The target is a winged helix-turn-helix transcriptional regulator from Peribacillus faecalis: MKDKDFADAASLFKALSDPTRVKIAYLLTIKEQCVCDVAEVAEVSTATASHHLRLLRDIGIASYRKRGKQAFYCIMDETIKQLLNLTIEEKVGEQR

The starting binder is a nanobody: QVQLVESGGGLVQPGGSLRLSCAASGFTGYNYILGWFRQDPGKEREFVAALENRDGSTAYADSVKGRFTISRDNAKNTLYLQMNNPKPEDTAVYYCARGGGGVDPTDPDYVDYWGQGTQVTVSS

Predicted starting complex, target first:
Amino acid sequence: MKDKDFADAASLFKALSDPTRVKIAYLLTIKEQCVCDVAEVAEVSTATASHHLRLLRDIGIASYRKRGKQAFYCIMDETIKQLLNLTIEEKVGEQR
Amino acid sequence: QVQLVESGGGLVQPGGSLRLSCAASGFTGYNYILGWFRQDPGKEREFVAALENRDGSTAYADSVKGRFTISRDNAKNTLYLQMNNPKPEDTAVYYCARGGGGVDPTDPDYVDYWGQGTQVTVSS
């Protein structure tokens, strides 16, 4: 194993160490979304959503896609999807 | 935070070679695709080559296969395009580009950061 592999893993966990950012990342595993939709569902300001989305994109967790004049974000990486589903999806399904 | 700065462009003769460099900052992270696009005035940006960070896989446009090589120096955080046997139709502004991991590298709509571009002119 290389030291880079551990650094990459650490950056992934650091990025997912904020509750709001984890929620946004989970939303991006379900479907691609624009900043406004993310802000609405995550119940944060557009500025806050934009900040978290840019951070997820910059560190290589979320992918950016332009559609016409709008920017959309998604998570295409299967390892990240599996990580989030393992830790989050089971709890979401127990909303009581 | 991600910044891309191209260099190495200029005039080259057919049959010669030229190496483009893209100095990148903020390339720390889990996964992403690095690439080169090019553009003639009045046309859309055309895919040239791409390299995926985690597995090192590469893709090339058919027009450059066998002549151009994309590579990366992780220690210098620098992306390269080695242009061997350039042709007049390779004359263009070349852009360094970054997109998310797992995207279609040939589609410029997936590019989230562009460099400023560097001109390559193939004489004759």

The site spans the target's helices (Asp8, Leu12, Arg57 to Ile59, Thr79, Ile80), a strand (Ser63 to Lys66) and loops (Gly60, Ala62, Met76, Asp77). Numbering is sequential along each chain, not by an antibody scheme. All structures and effects of swaps are computed, not measured. Every swap is in the binder, and each design is compared with the parent sequence, the best so far.

In CDR3, Asp109 rests against target Lys66, and their backbones hydrogen-bond. What does D109S do?

Prediction: The swap is harmless, but is not kept. Serine preserves the backbone bond and hydrogen-bonds to target Arg65, while binder Arg54 gains a salt bridge to target Asp8. The acid at 109 seems dispensable.

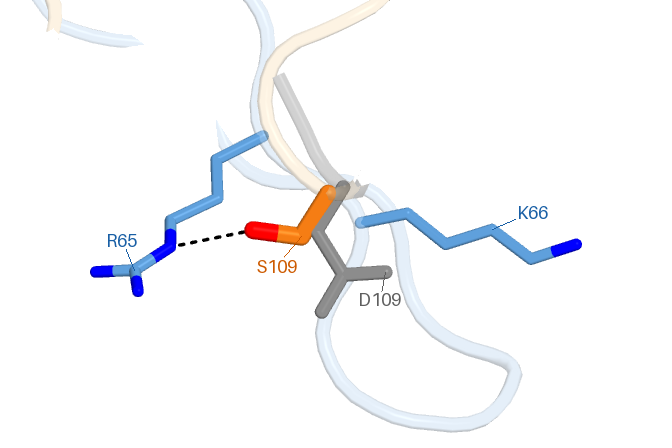
D109S by target Arg65 and Lys66, with the old side chain gray, the new one orange and target residues blue. Only one of the repeated predictions is pictured each time, with dashes for its possible hydrogen bonds; the description keeps to bonds found in a majority of the models.

In CDR1, Tyr30 lies against target Leu12 and Ile80, with a backbone bond to Ile59. How does Y30S fare?

Prediction: It ranks far worse, with no reliable placement on the target. Serine is probably too small to cover this hydrophobic patch.

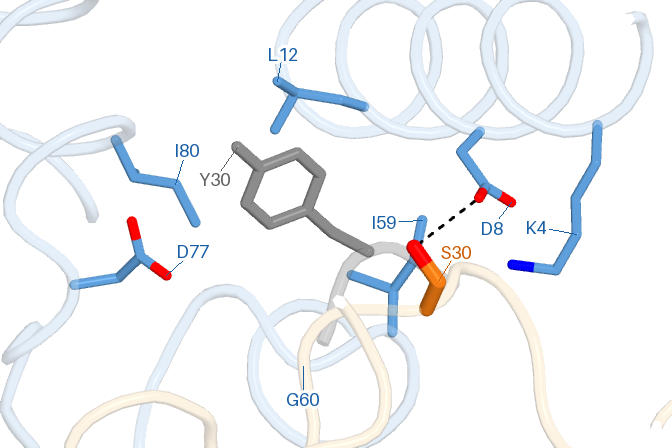
Y30S with target Leu12, Ile59 and Ile80.

Tyr110 leans on and hydrogen-bonds to target Arg65, and Tyr113 does likewise with Arg57 and Asp58. What follows from Y110I+Y113Q?

Prediction: The pair ranks better and becomes the parent sequence. Ile110 still meets Arg65, while Gln113 makes no consistent contact. The lost hydrogen bonds seem unnecessary, but the contacts do not explain the gain, and neither swap can be credited alone.

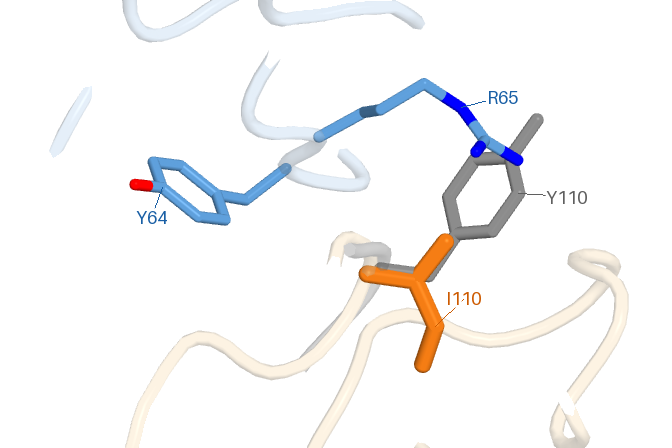
Y110I by target Tyr64 and Arg65.

Asn31 bonds to target Gly60, backbone to backbone. What is the effect of N31I?

Prediction: Binding is expected to be much weaker. Isoleucine presses against target Gly60 and Ile80 but loses the backbone bond. Binder Gly101 trades its bond to target Ser63 for one to Gly60, Asp109 leaves target Lys66, and Arg54 pairs with target Asp77. The branched, nonpolar side chain may shift the whole fit.

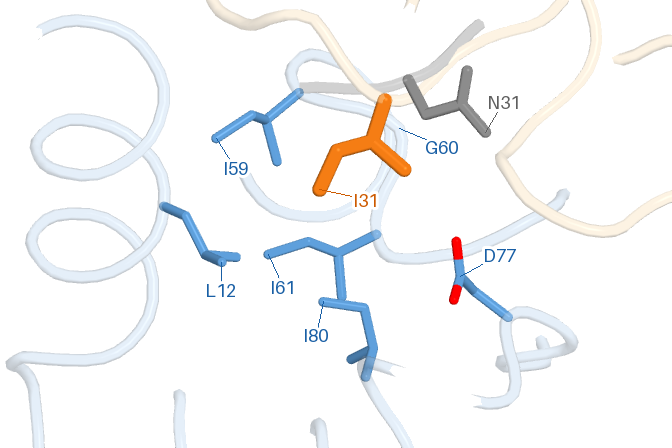
N31I with target Gly60, Asp77 and Ile80.

And N31H, replacing the same Gly60-bonded asparagine?

Prediction: Histidine is expected to enhance affinity and joins the parent sequence. It keeps the backbone bond, and also rests against and hydrogen-bonds to target Asp77. A polar ring appears well suited to reaching this acid.

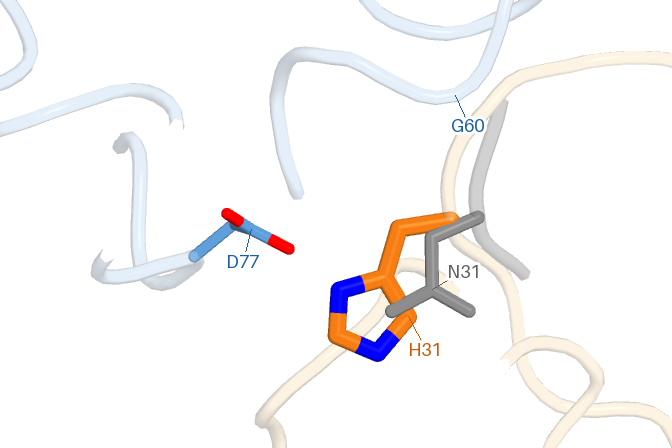
N31H by target Gly60 and Asp77.

Gly29 grazes target Asp8 and Ile59, and Arg98 hydrogen-bonds to the backbone of target Asp58. What about G29N+R98D?

Prediction: The design ranks far worse and has no dependable docking. An acid at 98 cannot donate arginine's bond and may repel Asp58, though either swap could be responsible.

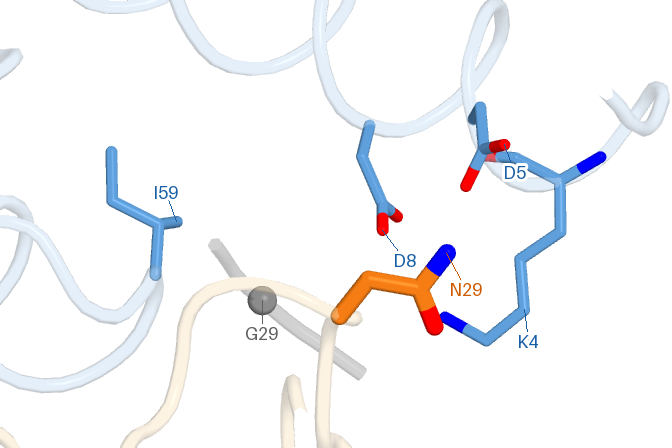
G29N overlaid on the earlier design's pose, near target Asp8 and Ile59.

How does G29Y alone change that light contact with target Asp8 and Ile59?

Prediction: It is harmful. Tyrosine only brushes target Asp8, Asp58 and Ile59. Binder Ile110 settles against target Arg65, and Arg98 against Asp58, but Arg98 also nears the like-charged target Arg57. That repulsion, or lost glycine flexibility, may explain the cost.

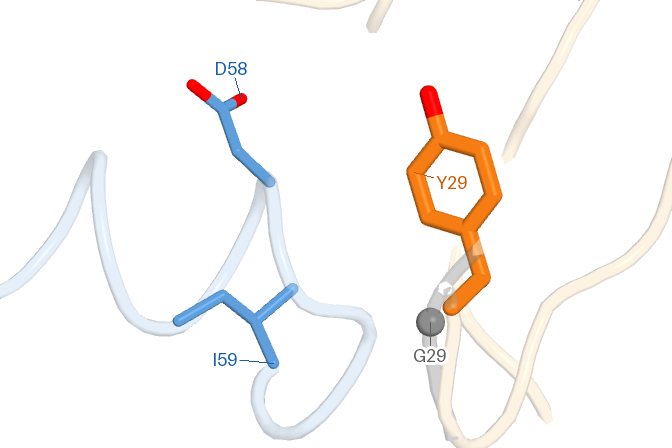
G29Y by target Asp58 and Ile59.

His31 engages target Gly60 and Asp77. Where does H31K rank?

Prediction: It ranks worse, although lysine keeps the backbone bond and forms a salt bridge with Asp77. Histidine's compact ring may fit better than a flexible charged chain.

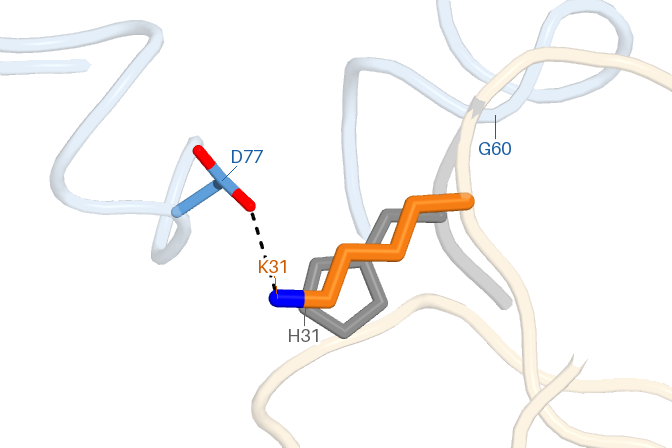
H31K by target Gly60 and Asp77.

Asp107 forms a salt bridge with target Arg65, and Ile110 now just skims Tyr64 and Arg65. What comes of D107I+I110V?

Prediction: The rank is about the same, and the parent sequence stays. Ile107 hardly reaches Arg65, Val110 sits against it, and binder Phe27 meets target Ile59. The salt bridge may matter little, or the new contacts may offset its loss.

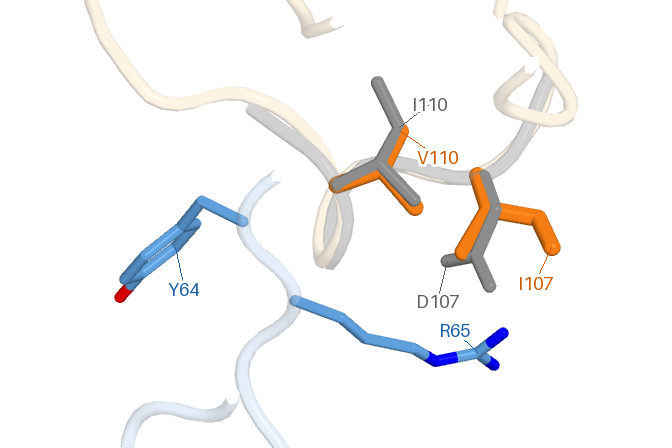
D107I+I110V by target Tyr64 and Arg65.

Arg98 donates a hydrogen bond to the backbone of target Asp58. What happens with R98N?

Prediction: The complex is strongly destabilized, with no trustworthy pose. Asparagine probably lacks arginine's reach and charge. Losing Arg98 could therefore account for the G29N+R98D result too.

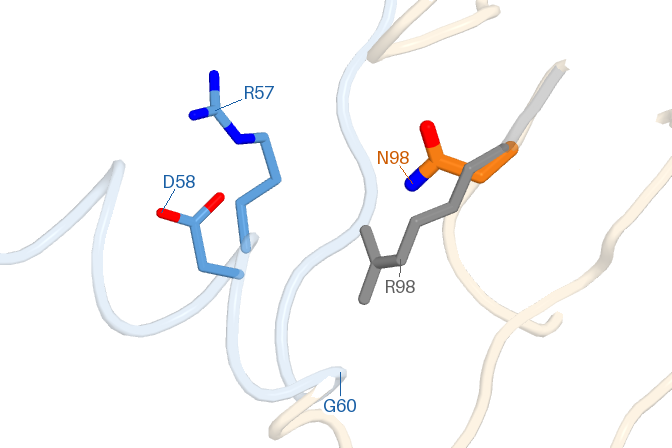
R98N overlaid on the earlier design's pose, near target Arg57, Asp58 and Gly60.

Tyr30 covers target Asp8, Leu12 and Ile80, while His31 holds Gly60 and Asp77. How does Y30N+H31A compare?

Prediction: It ranks far worse, and its placement is uncertain. Both rings go at once, so their shares cannot be separated, though Y30S suggests that shrinking Tyr30 could suffice.

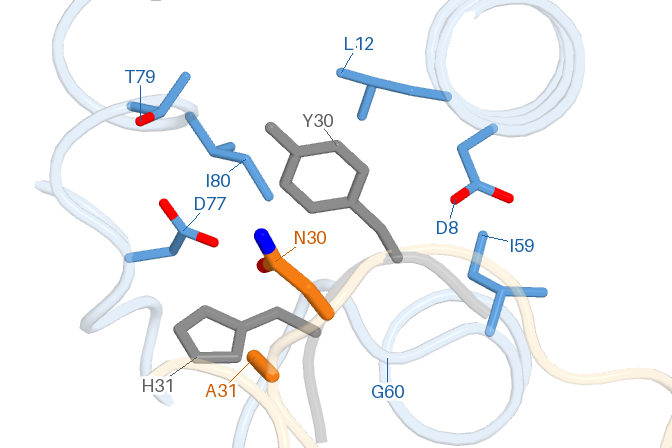
Y30N+H31A with target Leu12, Gly60, Asp77 and Ile80.

Asp109 still adjoins target Lys66 and bonds to its backbone. What does D109V bring?

Prediction: A large drop in affinity is expected. Valine keeps the backbone bond but leans on target Arg65, which loses its salt bridge to binder Asp107. Since D107I+I110V tolerates that loss, a likelier cause is a nonpolar group beside two basic residues.

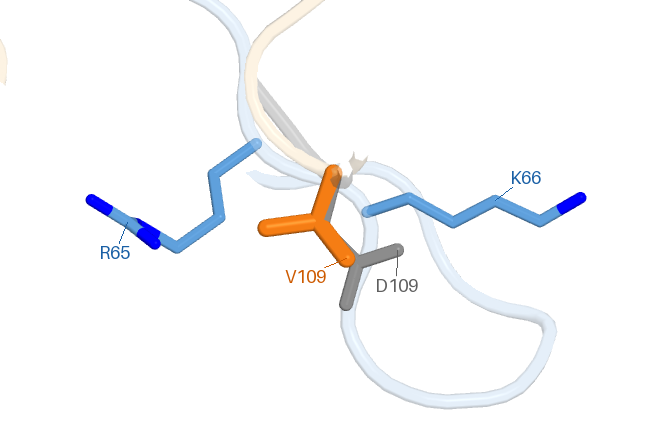
D109V by target Arg65 and Lys66.

Gly100 lightly touches target Ala62 and Ser63. What is the outcome of G100V?

Prediction: The swap is very harmful, leaving no convincing binding arrangement. There may be no room for a side chain, or the loop may need glycine's backbone freedom.

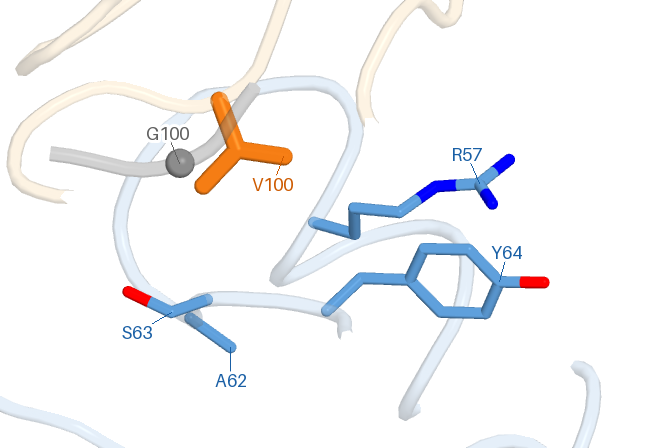
G100V with target Ala62, Ser63 and Tyr64.

Gly100 skirts that same spot, and Asp112 nestles against target Arg57 and Tyr64. What of G100L+D112S?

Prediction: This design ranks far worse and cannot be placed reliably. Leucine may cause the same trouble as valine, so the effect of D112S remains unknown.

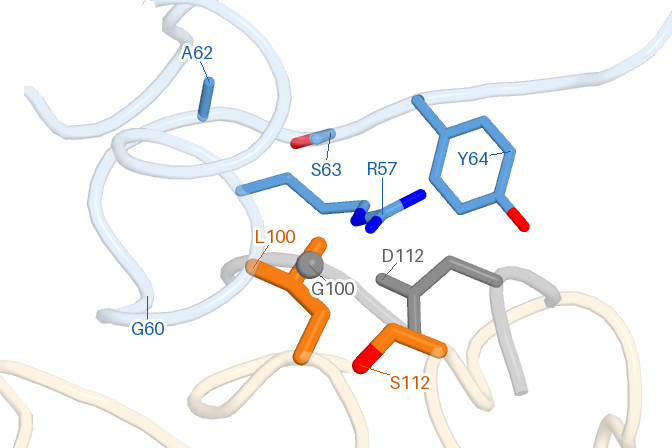
G100L+D112S with target Arg57, Ala62, Ser63 and Tyr64.

What does D109L do to the aspartate's partnership with target Lys66?

Prediction: The design is predicted to bind much more weakly. Leucine keeps both contacts with Lys66, and binder Ile110 closes on target Arg65, so the contacts do not explain the drop. Together, serine, valine and leucine suggest that 109 prefers a small polar residue.

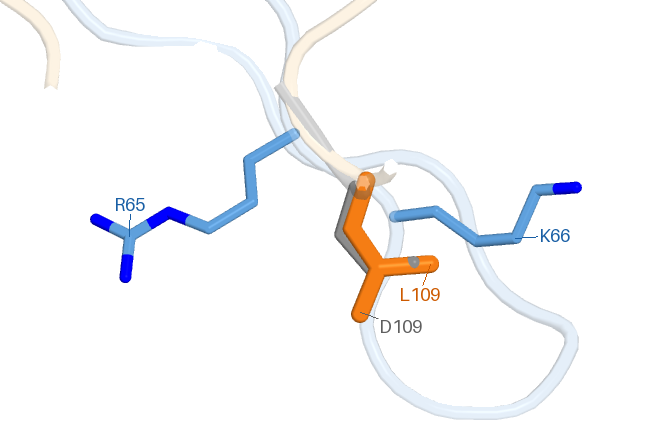
D109L by target Arg65 and Lys66.

Tyr30 spans target Asp8, Leu12 and Ile80, and Gly102 grazes Met76. How does Y30W+G102Y do?

Prediction: It ranks far worse. Trp30 retains tyrosine's contacts, reaches target Thr79 and hydrogen-bonds to Asp77, while Tyr102 lies against Met76 and Asp77. Binder Arg98 rests on target Asp58, but Arg54 loses its salt bridge to target Asp8. The added bulk may strain the fit, though neither swap is tested alone.

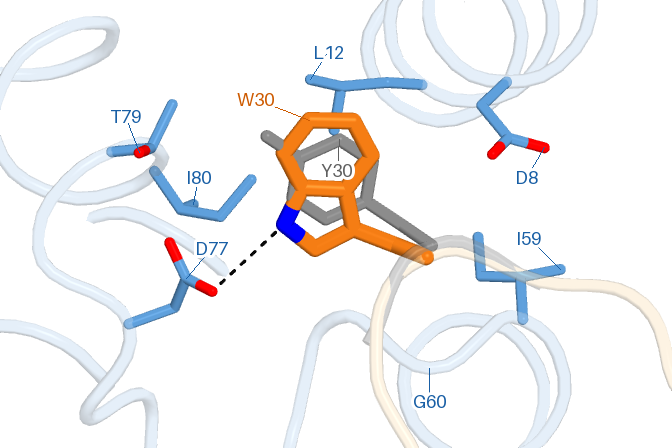
Y30W with target Asp8, Leu12, Asp77, Thr79 and Ile80.

The best design carries N31H+Y110I+Y113Q, ranks far better than the start and has a confidently predicted interface: QVQLVESGGGLVQPGGSLRLSCAASGFTGYHYILGWFRQDPGKEREFVAALENRDGSTAYADSVKGRFTISRDNAKNTLYLQMNNPKPEDTAVYYCARGGGGVDPTDPDIVDQWGQGTQVTVSS

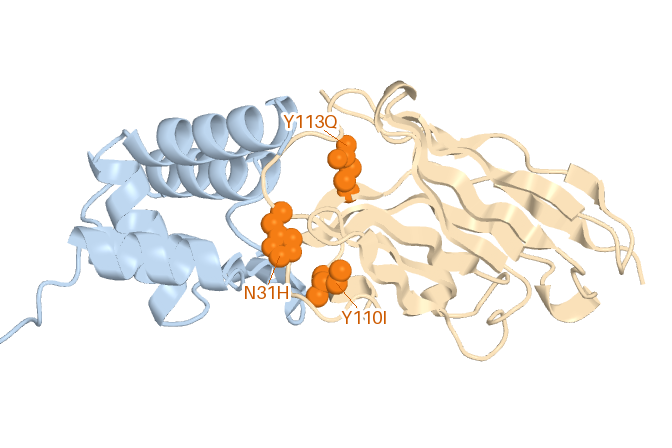
The final complex, with the target pale blue, the binder pale orange and the changed side chains as orange spheres.

The predictions favor a binder with tyrosine at 30 covering target Leu12 and Ile80, histidine at 31 reaching target Asp77, and arginine at 98 bonding to the backbone of target Asp58. They favor glycine at 29 and 100, and aspartate or serine at 109, with Ile110 and Gln113 preferred as a pair over two tyrosines. Backbone bonds from binder 30, 31 and 109 to target Ile59, Gly60 and Lys66 accompany these choices, as does Gly101's bond to target Ser63. Binder Arg54, Asp107 and Asp112 add contacts whose individual value is unproven.

The changes predicted to cost most are shrinking 30 or 98, adding bulk at 100, and putting branched nonpolar side chains at 31 or 109. An extra salt bridge or a broader contact does not by itself mean tighter predicted binding.